The surface this nanobody covers is a mostly helical patch on an archaeal exosome protein. A tryptophan lies there among small polar and hydrophobic residues, along with an aspartate, arginines and a glycine from an adjoining loop.

The target sequence is: MGVHGGEWRVHASAVDDIQVIEDSLAWLSGDITSVSTQKDKSALGAPMFTIISKMTAKQSIFSLGRLQSESVKQILDSGLESRIDEDKFLHLRIDLDALCRGEGEISVDKNAMVAKGRFKLEVYPGQSVNEVAMGIFEDLRDK

The starting nanobody is: QVQLVESGGGLVQPGRSLRLSCAASGYTIIDSPMAWYRQAPGKQRELVASIFPRGSTYYADSVKGRFTISRDNGKNTVYLQMNSLKPEDTAVYYCNVINEGYWGQGTQVTVSS

Residues are numbered sequentially along each chain, not by an antibody scheme. All structures and outcomes here are computed predictions, and none comes from an experiment.

At the start, the binder's CDR2 loop lies against the target helix bearing V20, D23, S24 and W27. CDR1 and CDR3 also reach target W27 and G102, while framework residue L47 rests on target R101.

Is there room for a bigger ring in CDR2? The opening round tries F52W, where the phenylalanine touches target D23, S24, W27, C100 and G102. The design ranks far lower, and no reliable bound arrangement emerges. With neighbours on several sides, the site is probably too tight for tryptophan's fused rings.

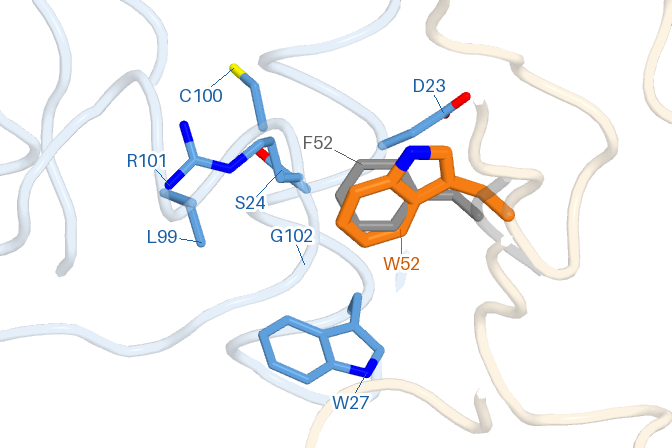
F52W, with the old side chain in gray, the new one in orange and target residues, including D23, S24, W27 and C100, in blue. These views use one predicted model apiece and draw its polar contacts as dashes; the description keeps to bonds found in a majority of the models.

What does G55E do, putting an acid on a CDR2 glycine that only grazes target D23? Predicted binding is essentially unchanged, and glycine stays. The glutamate also just brushes D23, so its charge may point toward solvent.

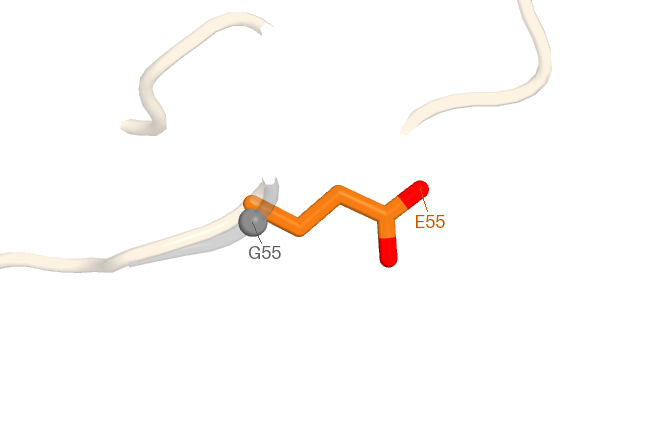
G55E, with no target residue near enough to be drawn.

How about T57Y, at a CDR2 threonine with no lasting contact with the target? This one ranks lower. The tyrosine finds no steady partner either, so the contacts do not explain the drop.

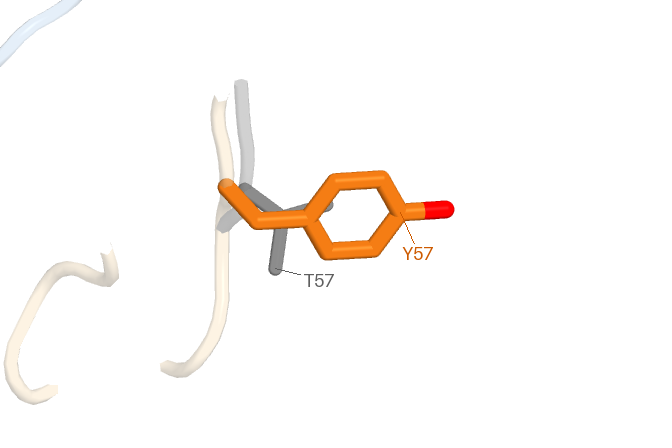
T57Y, with no target residue within drawing range.

Binder Y58, in CDR2, leans on target R101. What happens when Y58F removes its hydroxyl? The ranking holds about level, and tyrosine is kept. Phenylalanine lies against R101 too, which suggests that the ring supplies this contact, as aromatic rings often do beside arginine.

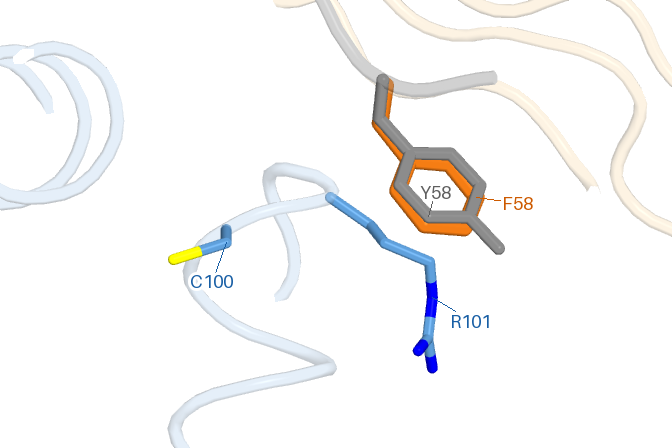
Y58F beside target C100 and R101.

In CDR3, N99 touches target W27 and hydrogen-bonds to the backbone of target R66. How does the similarly shaped aspartate of N99D fare? The modelled interface deteriorates sharply, leaving the binder's placement uncertain. Aspartate lacks the amide's hydrogen-bond donor and brings a charge that is costly to shield from water, and either could be responsible.

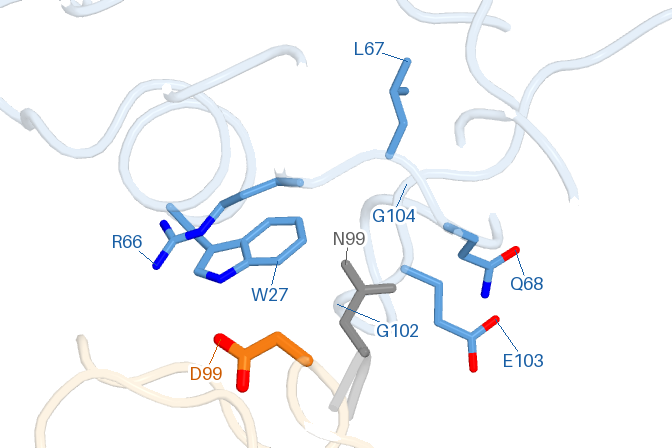
N99D among target residues including W27, R66 and G102.

What if R54W trades a charge for a broad aromatic surface? This CDR2 arginine touches target D23 and I32 and forms a salt bridge with D23. Predicted binding is greatly reduced, and the complex cannot be modelled with confidence. Losing the charge pair is a plausible cause, though the rigid bulk may also fit poorly.

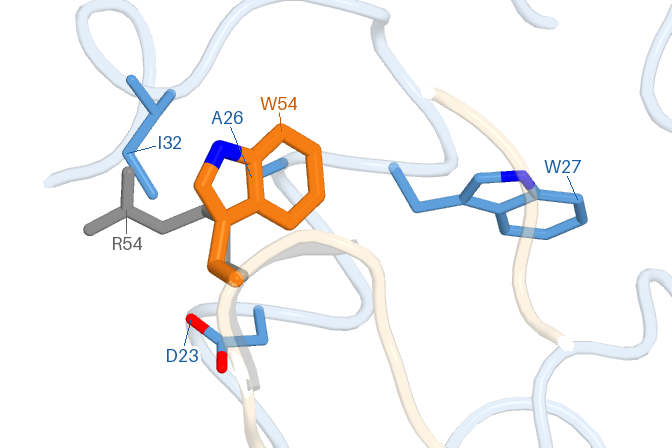
R54W near target D23, A26, W27 and I32.

Could an arginine serve in place of binder F52, whose ring sits between target D23, S24, W27, C100 and G102? With F52R, the design ranks far lower and has no dependable docked position. Although acidic D23 is close, the site seems to need a ring's packing more than a positive charge.

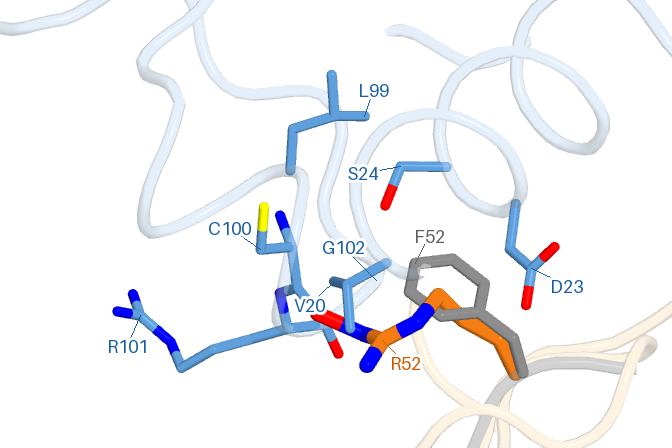
F52R with target residues including V20, D23, S24 and C100.

What follows when N99A trims the CDR3 asparagine that meets target W27 and the R66 backbone? Predicted binding is reduced. Alanine only skims W27 and R66, the hydrogen bond disappears, and binder P33 loses its contact with target G102. The penalty is milder than with aspartate, suggesting that removing the amide costs something and putting an acid there costs more.

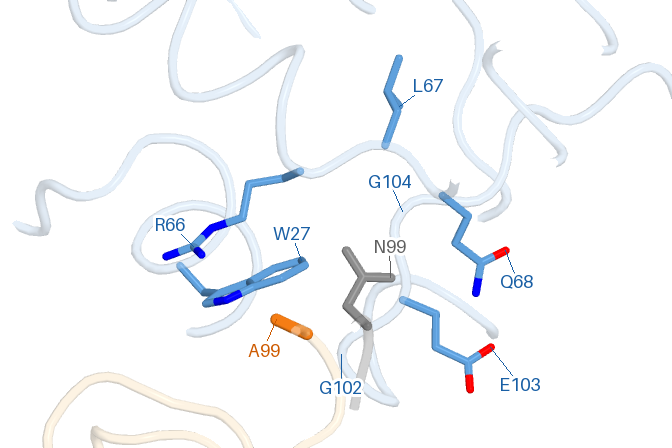
N99A with target residues including W27, R66 and G102.

CDR2 residue S56 touches target V20 and D23, and hydrogen-bonds to D23 through both its backbone and its side chain. Where does S56D leave the design? It falls far down the ranking, with no trustworthy binding geometry. The likely reason is that a small donor suited to D23 becomes a larger acid that repels it.

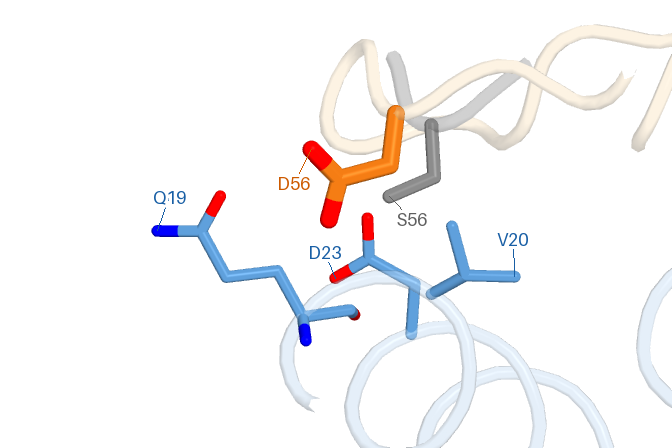
S56D beside target Q19, V20 and D23.

Can glutamine, polar and flexible, stand in for the binder arginine that pairs with target D23 and touches I32? R54Q makes the modelled interface deteriorate severely, and no clear bound arrangement remains. Since both glutamine and tryptophan do badly, bulk alone is an unlikely explanation. Arginine's charge, its reach or both appear to matter.

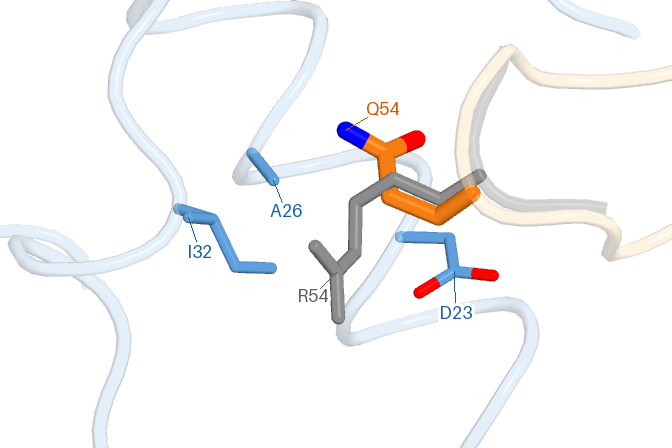
R54Q near target D23, A26 and I32.

What comes of P33F, which puts an aromatic ring where a CDR1 proline touches target W27 and G102? The modelled interface improves, and this becomes the best design so far. F33 keeps those partners and adds target C100. Binder S50 now hydrogen-bonds to the C100 backbone, binder P53 meets W27, and binder R54 hydrogen-bonds to the backbone of target I32. In exchange, binder F52 leaves G102 and binder N99 loses its hydrogen bond to target R66. The ring probably fills space that proline left open and lets the loops settle differently. Later rounds carry P33F.

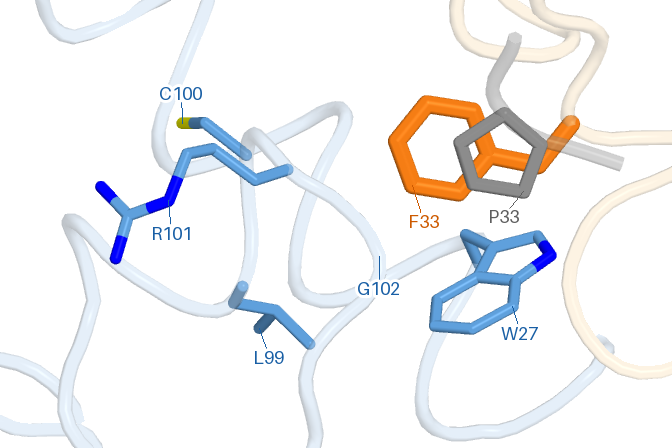
P33F with target W27, L99, C100, R101 and G102.

In this design, I98 of CDR3 rests against target W27 and G102. How does the site respond to I98H? Predicted binding is much reduced, and the binder can no longer be placed reliably. A rigid polar ring may fit badly in the space that isoleucine occupies.

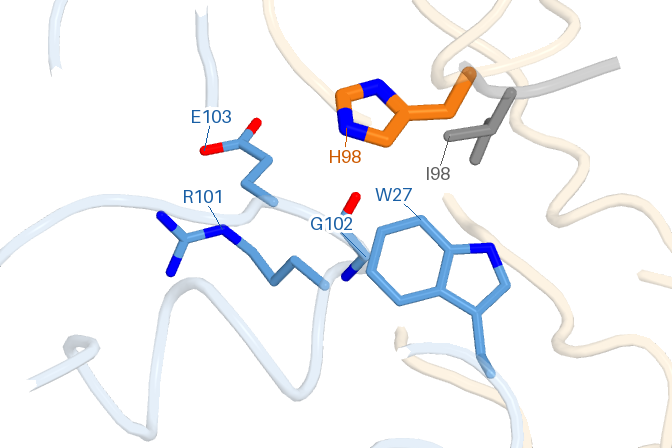
I98H near target W27, R101, G102 and E103.

And what of I98E, which replaces that same isoleucine beside target W27 and G102 with an acid? The ranking is about the same, so isoleucine stays. Glutamate touches W27, hydrogen-bonds to it and forms a salt bridge with target R66. Elsewhere, binder F33 gains target R101 and binder F52 and N99 engage G102, but binder F33, S50 and Y58 all lose their contacts with target C100. Gains and losses seem to cancel, a reminder to judge a new salt bridge alongside the rest of the interface.

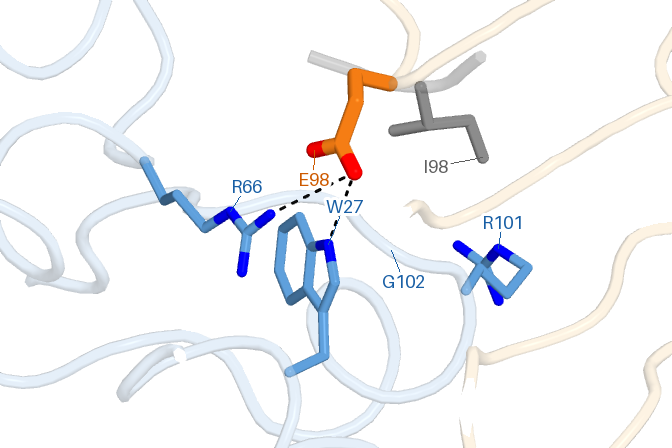
I98E near target W27, R66, R101 and G102.

Binder F52 now touches target D23, S24, W27 and C100. What difference does the added hydroxyl of F52Y make? The design ranks higher, and F52Y joins P33F in the best design so far. Tyrosine preserves the ring's contacts and hydrogen-bonds to S24, although binder R54 loses its bond to the target I32 backbone. Unlike tryptophan or arginine, it keeps the original ring shape while offering a polar group to a nearby partner, which probably explains the gain.

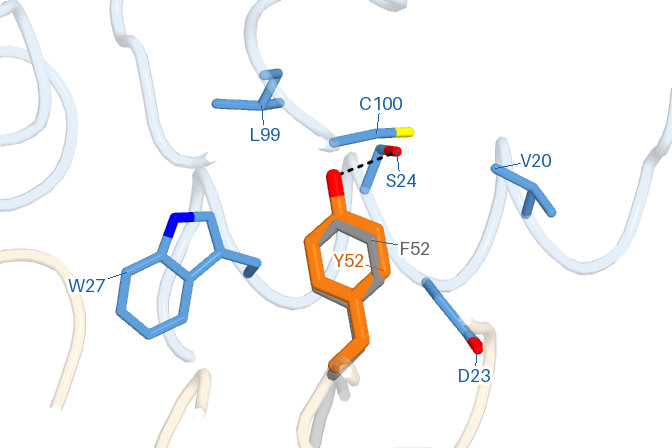
F52Y with target V20, D23, S24, W27, L99 and C100.

Would a short polar side chain do the same job? Y52D replaces the tyrosine that bonds to target S24 and lies against D23, W27 and C100. The modelled interface deteriorates badly, and no convincing complex forms. Aspartate gives up the ring's packing and sets a negative charge near D23, both likely liabilities.

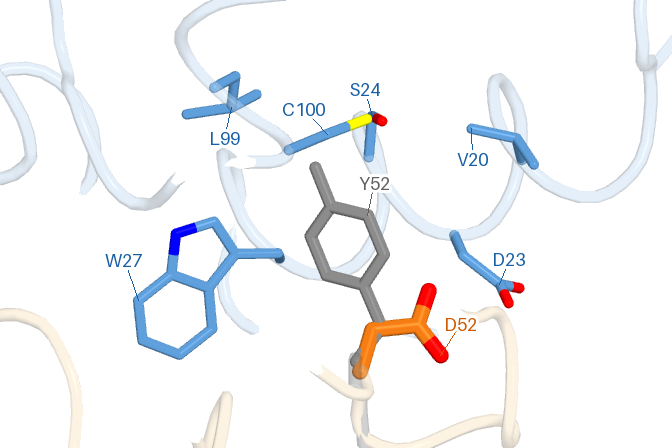
Y52D laid onto the earlier design's pose, with target residues including D23, S24, W27 and C100.

How does Y58R play out, given that this binder tyrosine now lies against target C100 and R101? Predicted binding is steeply reduced, with the binder's position left unresolved. Arginine removes the aromatic ring and may also be repelled by the positive charge of R101.

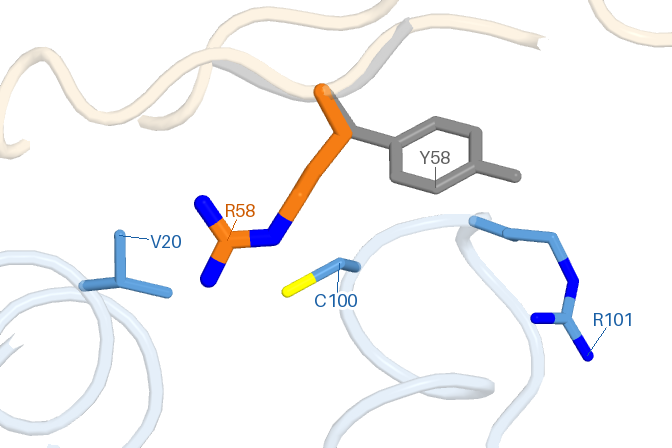
Y58R laid onto the earlier design's pose, with target V20, C100 and R101.

What about E100A, at a CDR3 glutamate that makes no consistent contact with the target? Predicted binding is improved, and the mutation is carried forward with P33F and F52Y. Alanine makes no steady contact either, so the contacts offer no explanation. An effect on loop shape or overall charge is possible.

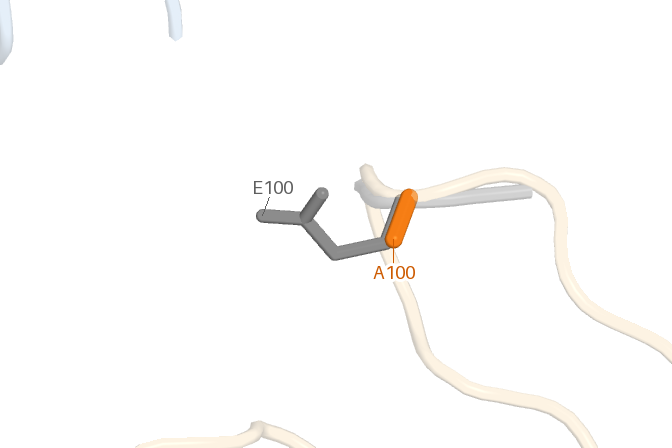
E100A in the binder, with no target residue close enough to be drawn.

Does a small, neutral amide suit the place where binder Y58 meets target C100 and R101? Y58N ranks far lower, and tyrosine stays. Asparagine touches C100 and hydrogen-bonds to its backbone, and binder Y52 gains a bond to the backbone of target L99, but position 58 no longer reaches R101. Taken with the phenylalanine and arginine rounds, this suggests that a ring against R101 is worth more than the added hydrogen bonds.

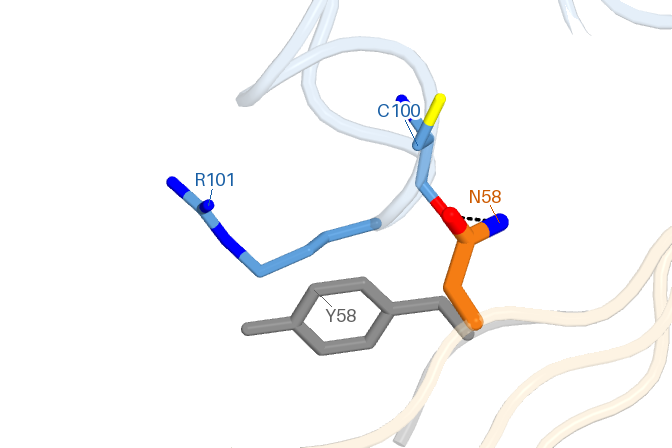
Y58N beside target C100 and R101.

The best design overall combines P33F, F52Y and E100A. It ranks far higher than the starting nanobody, and its interface is predicted with confidence.

Its sequence is: QVQLVESGGGLVQPGRSLRLSCAASGYTIIDSFMAWYRQAPGKQRELVASIYPRGSTYYADSVKGRFTISRDNGKNTVYLQMNSLKPEDTAVYYCNVINAGYWGQGTQVTVSS

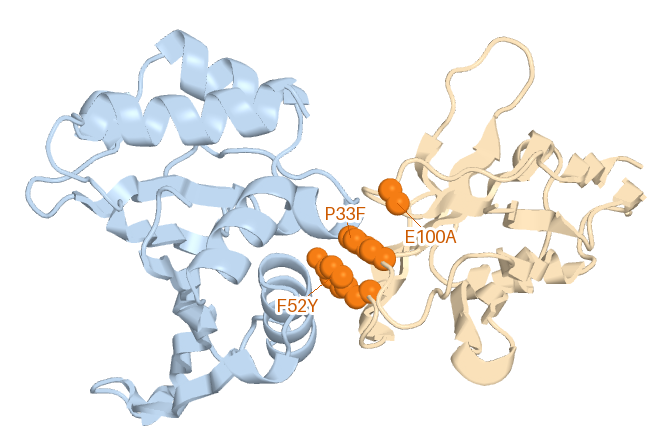
The whole final complex, with the target in pale blue, the binder in pale orange and the side chains that differ from the start as orange spheres.

Against this target, the predictions favor well-fitted aromatic rings at binder positions 33, 52 and 58. Phenylalanine at 33 spans target W27, C100 and G102. Tyrosine at 52 sits among target D23, W27 and C100 and hydrogen-bonds to S24. At 58, either tyrosine or phenylalanine can lie against target R101.

Around those rings, they favor binder R54 and S56 facing target D23, although the arginine's initial salt bridge is not retained in the final model. In CDR3, asparagine does best of the residues tried at 99, isoleucine and glutamate do about equally well at 98, and alanine is preferred to glutamate at 100. Binder L47, S50 and P53 add contacts with target R101, C100 and W27 respectively, but no mutation tests them.

The predictions argue against aspartate at binder positions 52, 56 and 99, tryptophan or arginine at 52, histidine at 98, and giving up the arginine at 54 or the ring at 58. They favor a new hydrogen bond when the existing packing survives alongside it.